Researcher: The target is a DUF2508 family protein from Bacillales: MFFKRKGWLRKEYDDEFVKTFMQVKQEWSHKTSMVERSVDPSEEVMVDIRLAKMKYLFLLKEAKHRNISINRMS

The starting antibody Fv, numbered sequentially along each chain, is: VH: QVQLVQSGAEVKKPGASVKVSCKASGYTFTDLSIHWVRQAPGQGLEWMGYIKPAVGSAKYNEKFRGKATMTSDTSASTAYMELSSLRSDDTAVYYCARFVLPSGKYDYWGQGTTVTVSS VL: DIVMTQSPSTLSASVGDRVTITCKASQDDISFFAWYQQKPGKAPKLLISDAFILASGVPSRFSGSGSGTEFTLTISSLQPDDFATYFCQQSDDFISTFGQGTKLEIK

Here is the predicted structure of the unmutated complex.
């Protein structure tokens, strides 16, 4: 069944965005937790953290641009 | 409730040392680093370094390397900062603050410890 | 080393005014940006994290914006409780740098 309502499609799109954001936030949180428990993390770990950071920052800026609620991001 | 409670004010002579404590409660102490920030009278905030309690590892702003020593006692949920060879320009309020990832922010601060160094 | 430069250093304003404080980074490789409020004799208090996310309990008259090297804190309608010193902060990989502060005084 095809939905015609503009508000329903916008909400579904926004919900998928929030899901993606939470996955990226979790990924970065996990990698940074490893750094909290490390004296001297490997260069490979630090590259992974920088990549996750870039994804997170991109999605944060996109959330602001779209006026998507980020209450669930904290 | 997260809380950081620092030791009381200290008055010291030049050449002495001082050890400031920061007791954390309301969260798992080993989950997050504790950072130290100083504020000289009438001045801004200056980052000094941190301690990672989970591994006992510290990192210092180069300006304070050799001056400050940051440690922790996980059994007491307490971070410490020791300042050695005190000079009058070490007079400041010293704050501990909890550093929160992934956002890179200080969400909770200690009340500050005033260290006064005078002849 | 990254230098954070705030402007203005001192700002005089009246209750009800809209005020803006700017913070500029010397390099474009900062990861996160936050704003703090500090009243005399008190520890700093987090106002805004991630450049634009209000901390819990912070009134909606506070807002943040910016990216890259330039960031702003705006108070849309100044209240008596808002006269304080404001600090910006950047962080990257556990290393932080604060701006020199902006003192917001009553006119």
């Amino acid at each position: 069944m095809f939905f015609k309502r503009k508000g329903w499609l916008r909400k579904e799109y926004d919900d998928e965005f929030v899901k993606t954001f939470m996955q990226v936030k979790q990924e970065w949180s996990h990698k940074t937790s490893m750094v909290e428990r490390s004296v001297d993390p490997s260069e490979e770990v630090m590259v992974d953290i920088r990549l996750a950071k870039m994804k997170y920052l991109f999605l944060l800026k996109e959330a602001k641009h779209r006026n998507i609620s980020i209450n669930r991001m904290s | 409730q997260v809380q950081l409670v620092q030791s009381g004010a200290e008055v010291k002579k030049p050449g002495a040392s001082v050890k400031v404590s920061c007791k954390a409660s309301g969260y798992t102490f080993t989950d997050l680093s504790i950072h130290w920030v100083r504020q000289a009278p009438g001045q801004g905030l200056e980052w000094m370094g941190y301690i990672k309690p989970a591994v006992g590892s510290a990192k210092y702003n180069e300006k304070f390397r050799g001056k400050a020593t940051m440690t922790s006692d996980t059994s007491a949920s307490t971070a410490y900062m020791e300042l050695s060879s005190l000079r009058s320009d070490d007079t400041a309020v010293y704050y501990c603050a909890r550093f929160v990832l992934p956002s890179g922010k200080y969400d909770y601060w200690g009340q500050g410890t005033t260290v006064t160094v005078s002849s | 080393d990254i230098v954070m430069t705030q402007s203005p250093s001192t700002l005089s304003a009246s209750v009800g005014d809209r005020v803006t404080i700017t913070c500029k980074a010397s390099q474009d490789d900062i990861s996160f940006f936050a704003w703090y409020q500090q009243k005399p004799g008190k520890a700093p208090k987090l106002l805004i994290s991630d450049a634009f996310i209000l901390a819990s309990g912070v009134p909606s008259r506070f807002s943040g914006s910016g990216s890259g090297t330039e960031f702003t804190l705006t108070i849309s309608s100044l209240q008596p409780d808002d006269f304080a010193t404001y600090f910006c902060q950047q962080s990257d990989d556990f290393i932080s740098t604060f701006g020199q502060g902006t003192k917001l005084e009553i006119k």

Modeller: Every structure and binding outcome here is a prediction from a modelled interface, not a measurement.

Researcher: What does heavy T30Q/V55Q with light S31W do?

Modeller: It is predicted to bind worse than the start, our template. There, heavy V55 rests against target R37, S38 and V39, heavy T30 grazes R37, and light S31 hydrogen-bonds to target K53. The mutant cannot be placed reliably, and no single mutation can be blamed.

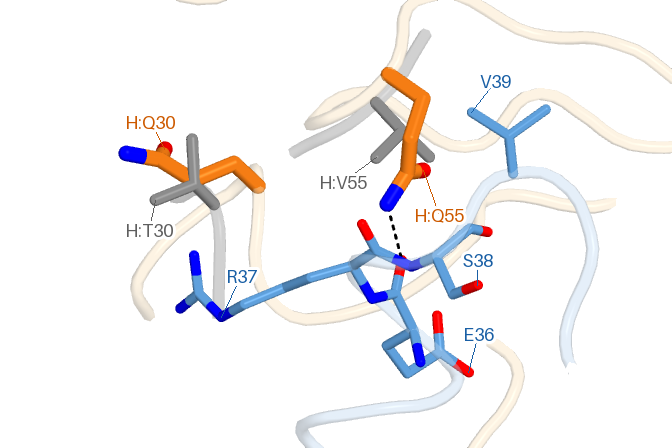
Heavy T30Q/V55Q near target E36 to V39, with old side chains gray, new ones orange and target residues blue. Only one of the repeated predictions is pictured each time, with dashes for its possible hydrogen bonds; the text counts only contacts that most of the models share.

Researcher: And light I30L?

Modeller: Predicted binding is unchanged. The isoleucine has no stable contact, whereas leucine meets target M54 and forms a backbone hydrogen bond with K53. Light S31 loses its hold on that lysine, perhaps cancelling the benefit.

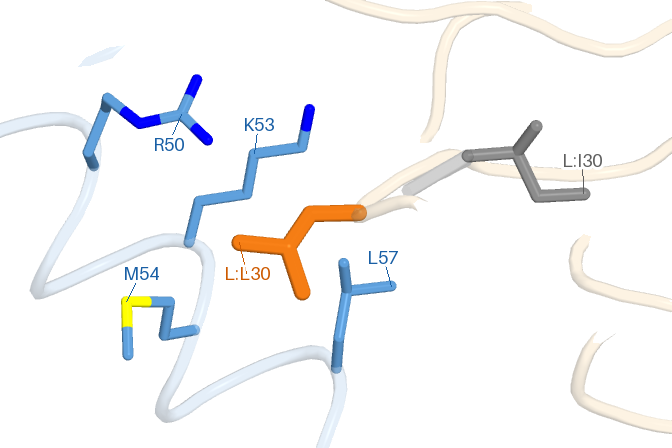
Light I30L near target K53 and M54, with the old binder overlaid on the new pose.

Researcher: What about heavy D31N with light F32I/D92E?

Modeller: It is predicted to bind about equally well. Heavy N31 loses the salt bridge to target R37, and light I32 gives up the ring's packing against target W28, Y56 and L57. Light E92 still pairs with target K53. A new hydrogen bond from heavy S33 to target E36 may partly compensate.

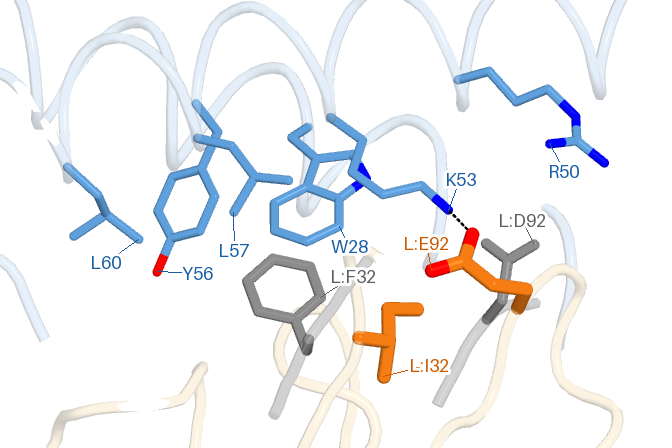
Light F32I/D92E among target W28, K53, Y56 and L57.

Researcher: How does light F52W fare?

Modeller: There is no predicted change. The larger ring stays against target L60 and K64 and trades I70 for K61, apparently an even exchange.

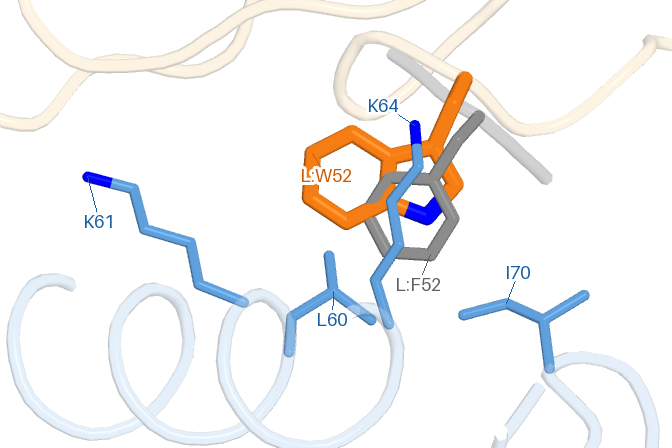
Light F52W beside target L60, K61, K64 and I70.

Researcher: And heavy D31T/V55I/S103T?

Modeller: That is a predicted loss, with no dependable structure. It removes the charge paired with target R37, enlarges the valine beside R37 to V39, and alters a serine that only brushes target Y56. Their effects cannot be separated.

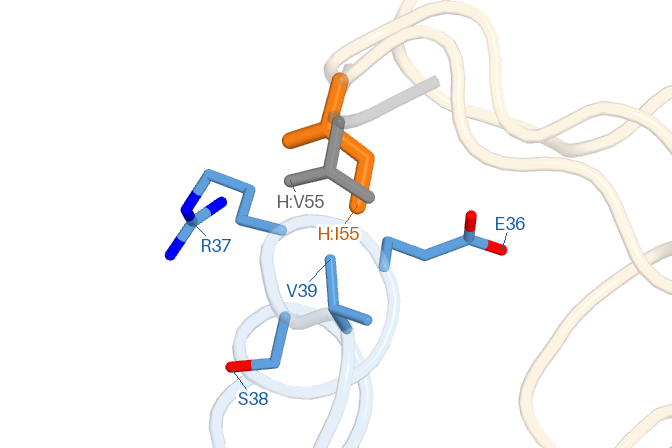
Heavy V55I beside target E36 to V39.

Researcher: What comes of heavy L32F/S103L with light D50E?

Modeller: Predicted binding holds level. Heavy L103 reaches target W28 and Y56, and the longer light E50 hydrogen-bonds to Y56 while retaining L60. Heavy position 32 still only skims target E36, and heavy S57 loses target V39. The added contacts bring no net advantage.

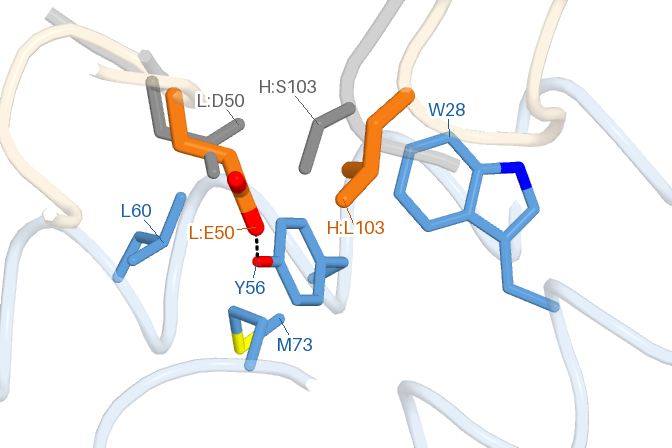
Light D50E and heavy S103L around target W28, Y56 and L60.

Researcher: What about light F52Y?

Modeller: Predicted binding is unchanged. Tyrosine keeps target L60 and K64, loses I70, and finds no hydrogen bond to the target for its hydroxyl.

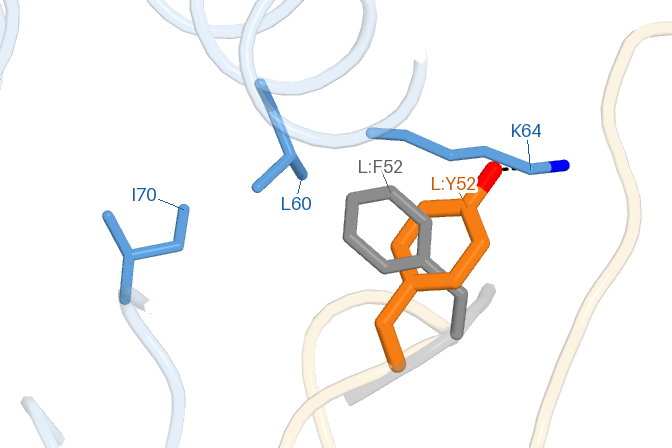
Light F52Y with target L60, K64 and I70.

Researcher: And heavy V55T alone?

Modeller: It is predicted to bind worse, and its placement is uncertain. Threonine resembles valine in shape but replaces a methyl with a hydroxyl, which suggests that the patch at target R37 to V39 prefers a nonpolar partner.

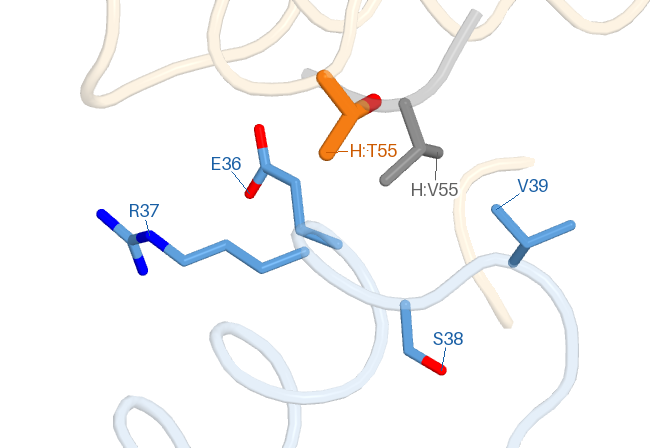
Heavy V55T near target E36 to V39.

Researcher: What does heavy V55F do?

Modeller: Predicted binding is reduced, again without a trustworthy pose. Phenylalanine is nonpolar but much larger than valine, so fit against that patch probably matters too.

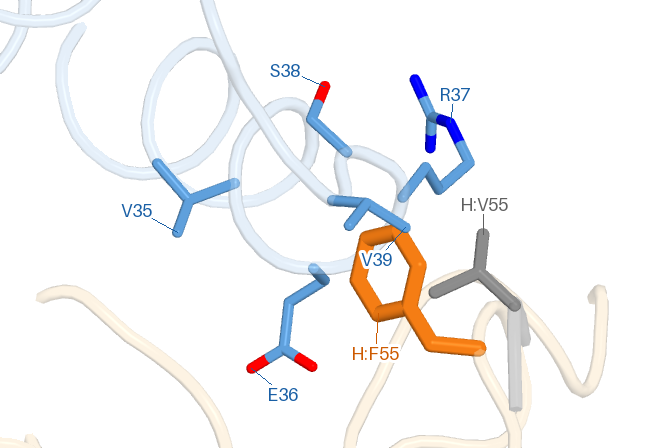
Heavy V55F alongside target V35 to V39.

Researcher: And heavy L32F/V55T/P102A?

Modeller: This round is a predicted loss, with the new contacts unresolved. Alanine removes the proline ring lying against target W28, but heavy V55T is unfavorable by itself, so we learn little about the other mutations.

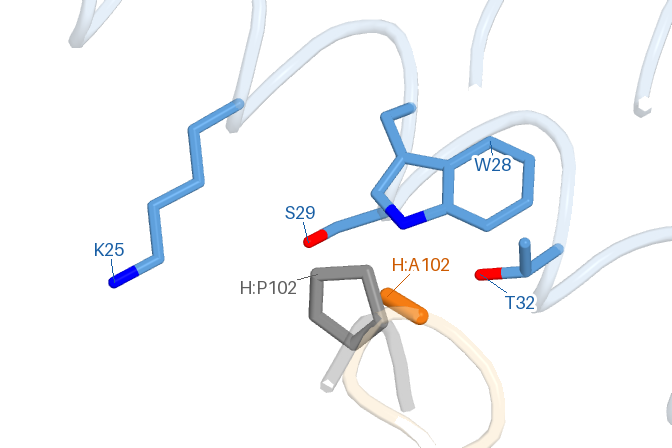
Heavy P102A near target K25, W28, S29 and T32.

Researcher: What about heavy S57D with light I30L/F52W?

Modeller: It is predicted to bind better and replaces the start as the template. Heavy D57 stays against target V39, as serine does. Light L30 gains target M54 and the backbone hydrogen bond with K53, while light S31 lets go. Light W52 shifts from target L60 and I70 to A63 and M73, keeping K64. Heavy P102 also gains a backbone hydrogen bond with target W28. Each light mutation is neutral alone, so the gain may come from heavy S57D or from the combination.

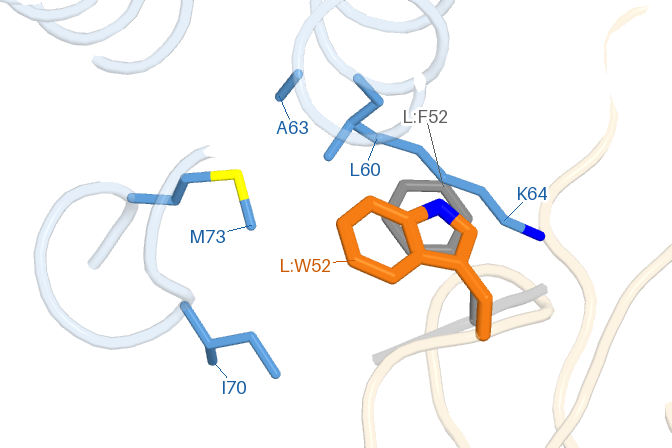
Light F52W among target L60, A63, K64, I70 and M73.

Researcher: From there, how does heavy D31N/V55T with light W52F fare?

Modeller: Predicted binding is reduced, and no clear pose emerges. The mutations remove the charge facing target R37 and shrink the ring beside target M73, though heavy V55T could explain the loss alone.

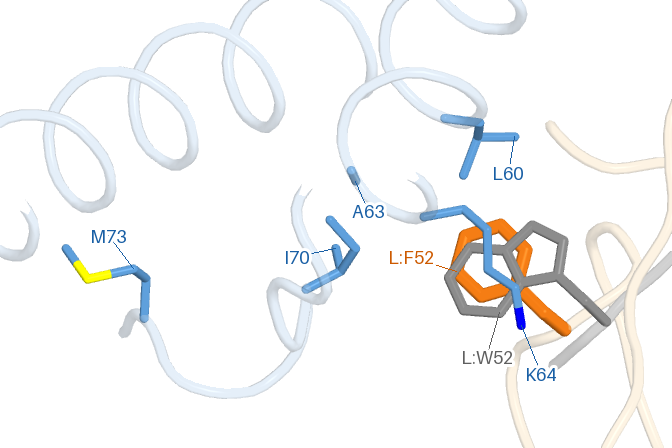
Light W52F near target A63, K64 and M73.

Researcher: And light F94Y?

Modeller: It is predicted to bind worse. Tyrosine preserves the packing against target V35 and E36 and adds a hydrogen bond to E36, while heavy K59 gains a salt bridge with target D40. These contacts do not explain the loss.

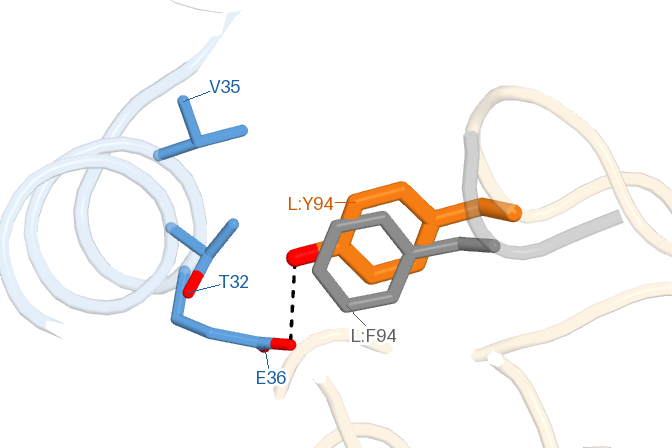
Light F94Y beside target T32, V35 and E36.

Researcher: What does heavy T30Y do?

Modeller: Predicted binding stays about the same. Threonine only grazes target R37 and tyrosine makes no lasting contact, consistent with a peripheral position.

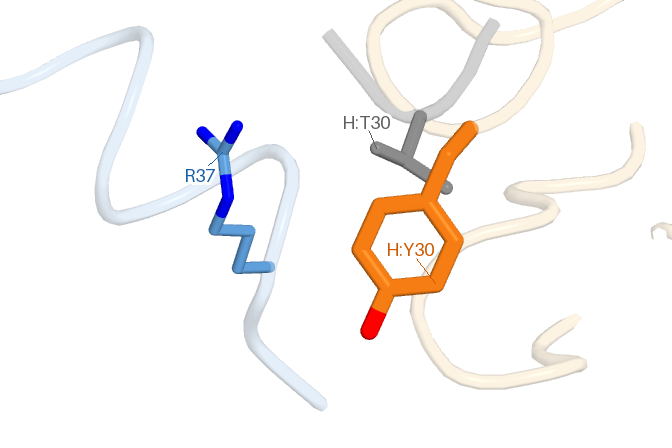
Heavy T30Y with target R37.

Researcher: And heavy P102R?

Modeller: That is a large predicted gain, and it becomes the template. This CDR-H3 position keeps its backbone hydrogen bond with target W28, but its packing moves from W28 and Y56 to S29. Heavy L101 now reaches target V35, and heavy K59 pairs with target D40. Replacing the rigid proline may let the loop settle better. The contacts explain this only partly, since like charges also approach: heavy R102 with target K25, and heavy D57 with target D40.

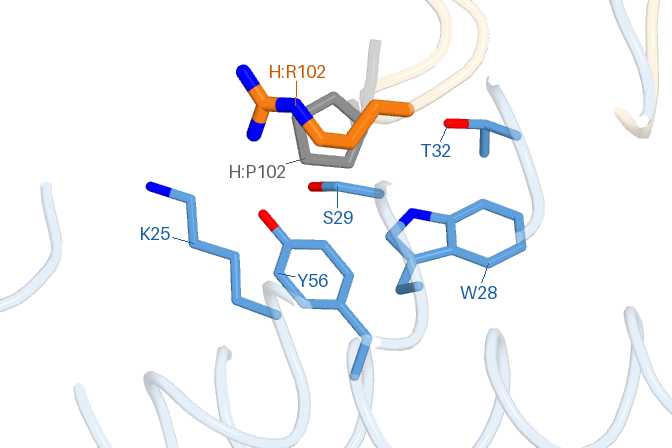
Heavy P102R among target K25, W28, S29 and Y56.

Researcher: What about light D92E alone?

Modeller: Predicted binding is unchanged, so the template stays. The longer glutamate loses the salt bridge to target K53, but light D93 takes it over, which probably compensates.

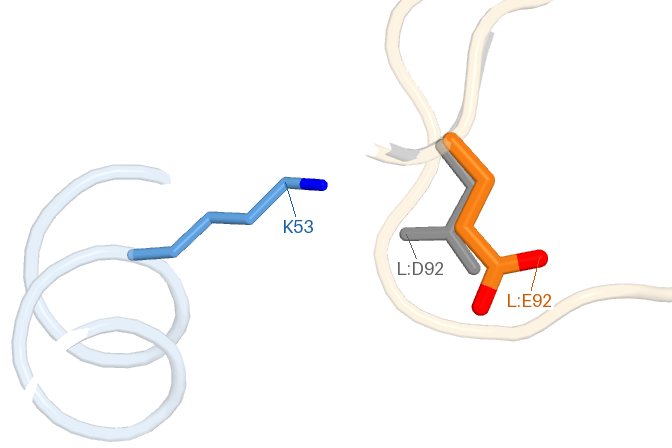
Light D92E beside target K53.

Researcher: And heavy K52Y/R102L with light F32V?

Modeller: It is predicted to bind far worse, with no reliable structure. Gone are the lysine that hydrogen-bonds to the backbone of target V35 and S38, the favorable arginine, and the ring against target W28, K53, Y56 and L57. Any of these could contribute.

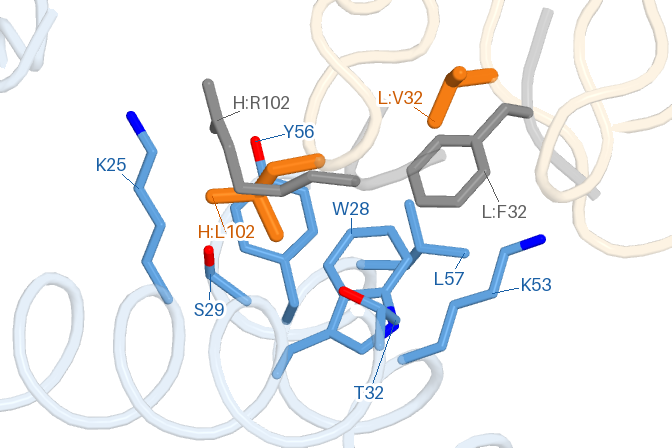
Heavy R102L and light F32V near target W28, S29, K53, Y56 and L57.

Researcher: How does heavy L101S fare?

Modeller: It is a large predicted loss, and the pose becomes uncertain. Leucine covers target T32 and V35, a hydrophobic contact that small, polar serine probably cannot supply.

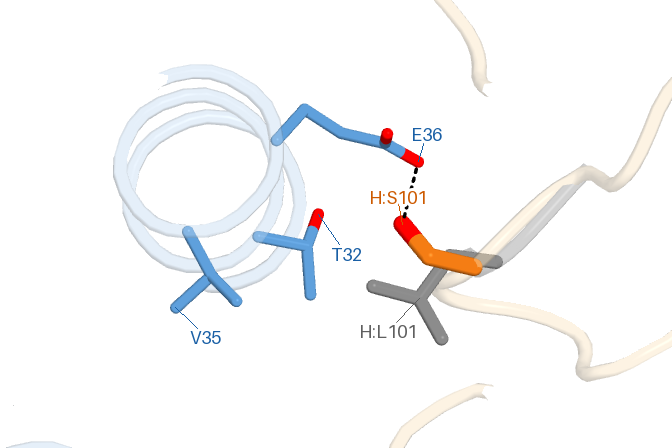
Heavy L101S with target T32, V35 and E36.

Researcher: Which design is best overall?

Modeller: Heavy S57D/P102R with light I30L/F52W has a confidently modelled interface and is predicted to bind far better than the start: VH: QVQLVQSGAEVKKPGASVKVSCKASGYTFTDLSIHWVRQAPGQGLEWMGYIKPAVGDAKYNEKFRGKATMTSDTSASTAYMELSSLRSDDTAVYYCARFVLRSGKYDYWGQGTTVTVSS VL: DIVMTQSPSTLSASVGDRVTITCKASQDDLSFFAWYQQKPGKAPKLLISDAWILASGVPSRFSGSGSGTEFTLTISSLQPDDFATYFCQQSDDFISTFGQGTKLEIK

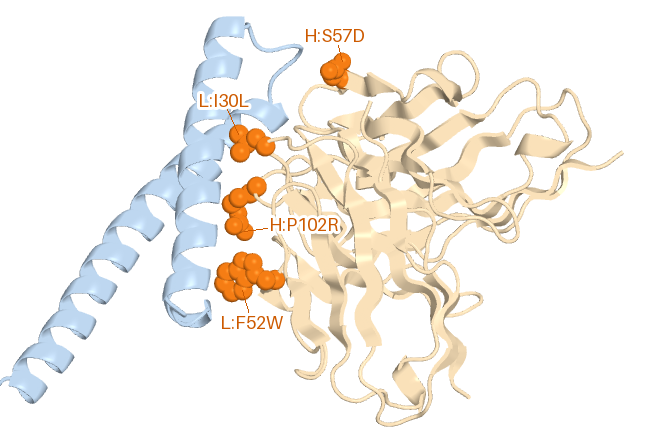
The final complex, with the target pale blue, the binder pale orange and the mutated side chains as orange spheres.

Researcher: What does this target want from a binder?

Modeller: The predictions most clearly favor arginine over proline at heavy 102, hydrophobic leucine at heavy 101 against target T32 and V35, and compact, nonpolar valine at heavy 55 against target R37 and V39. They favor heavy D57 with light L30 and W52 as a set.

The best model also has an acidic light residue near target K53, heavy D31 and K59 paired with target R37 and D40, heavy K52 bonded to the target backbone, and light F32 against the target's helices, although their individual worth is not established. The predictions argue against threonine or phenylalanine at heavy 55, serine at heavy 101, and adding a hydroxyl to light F94.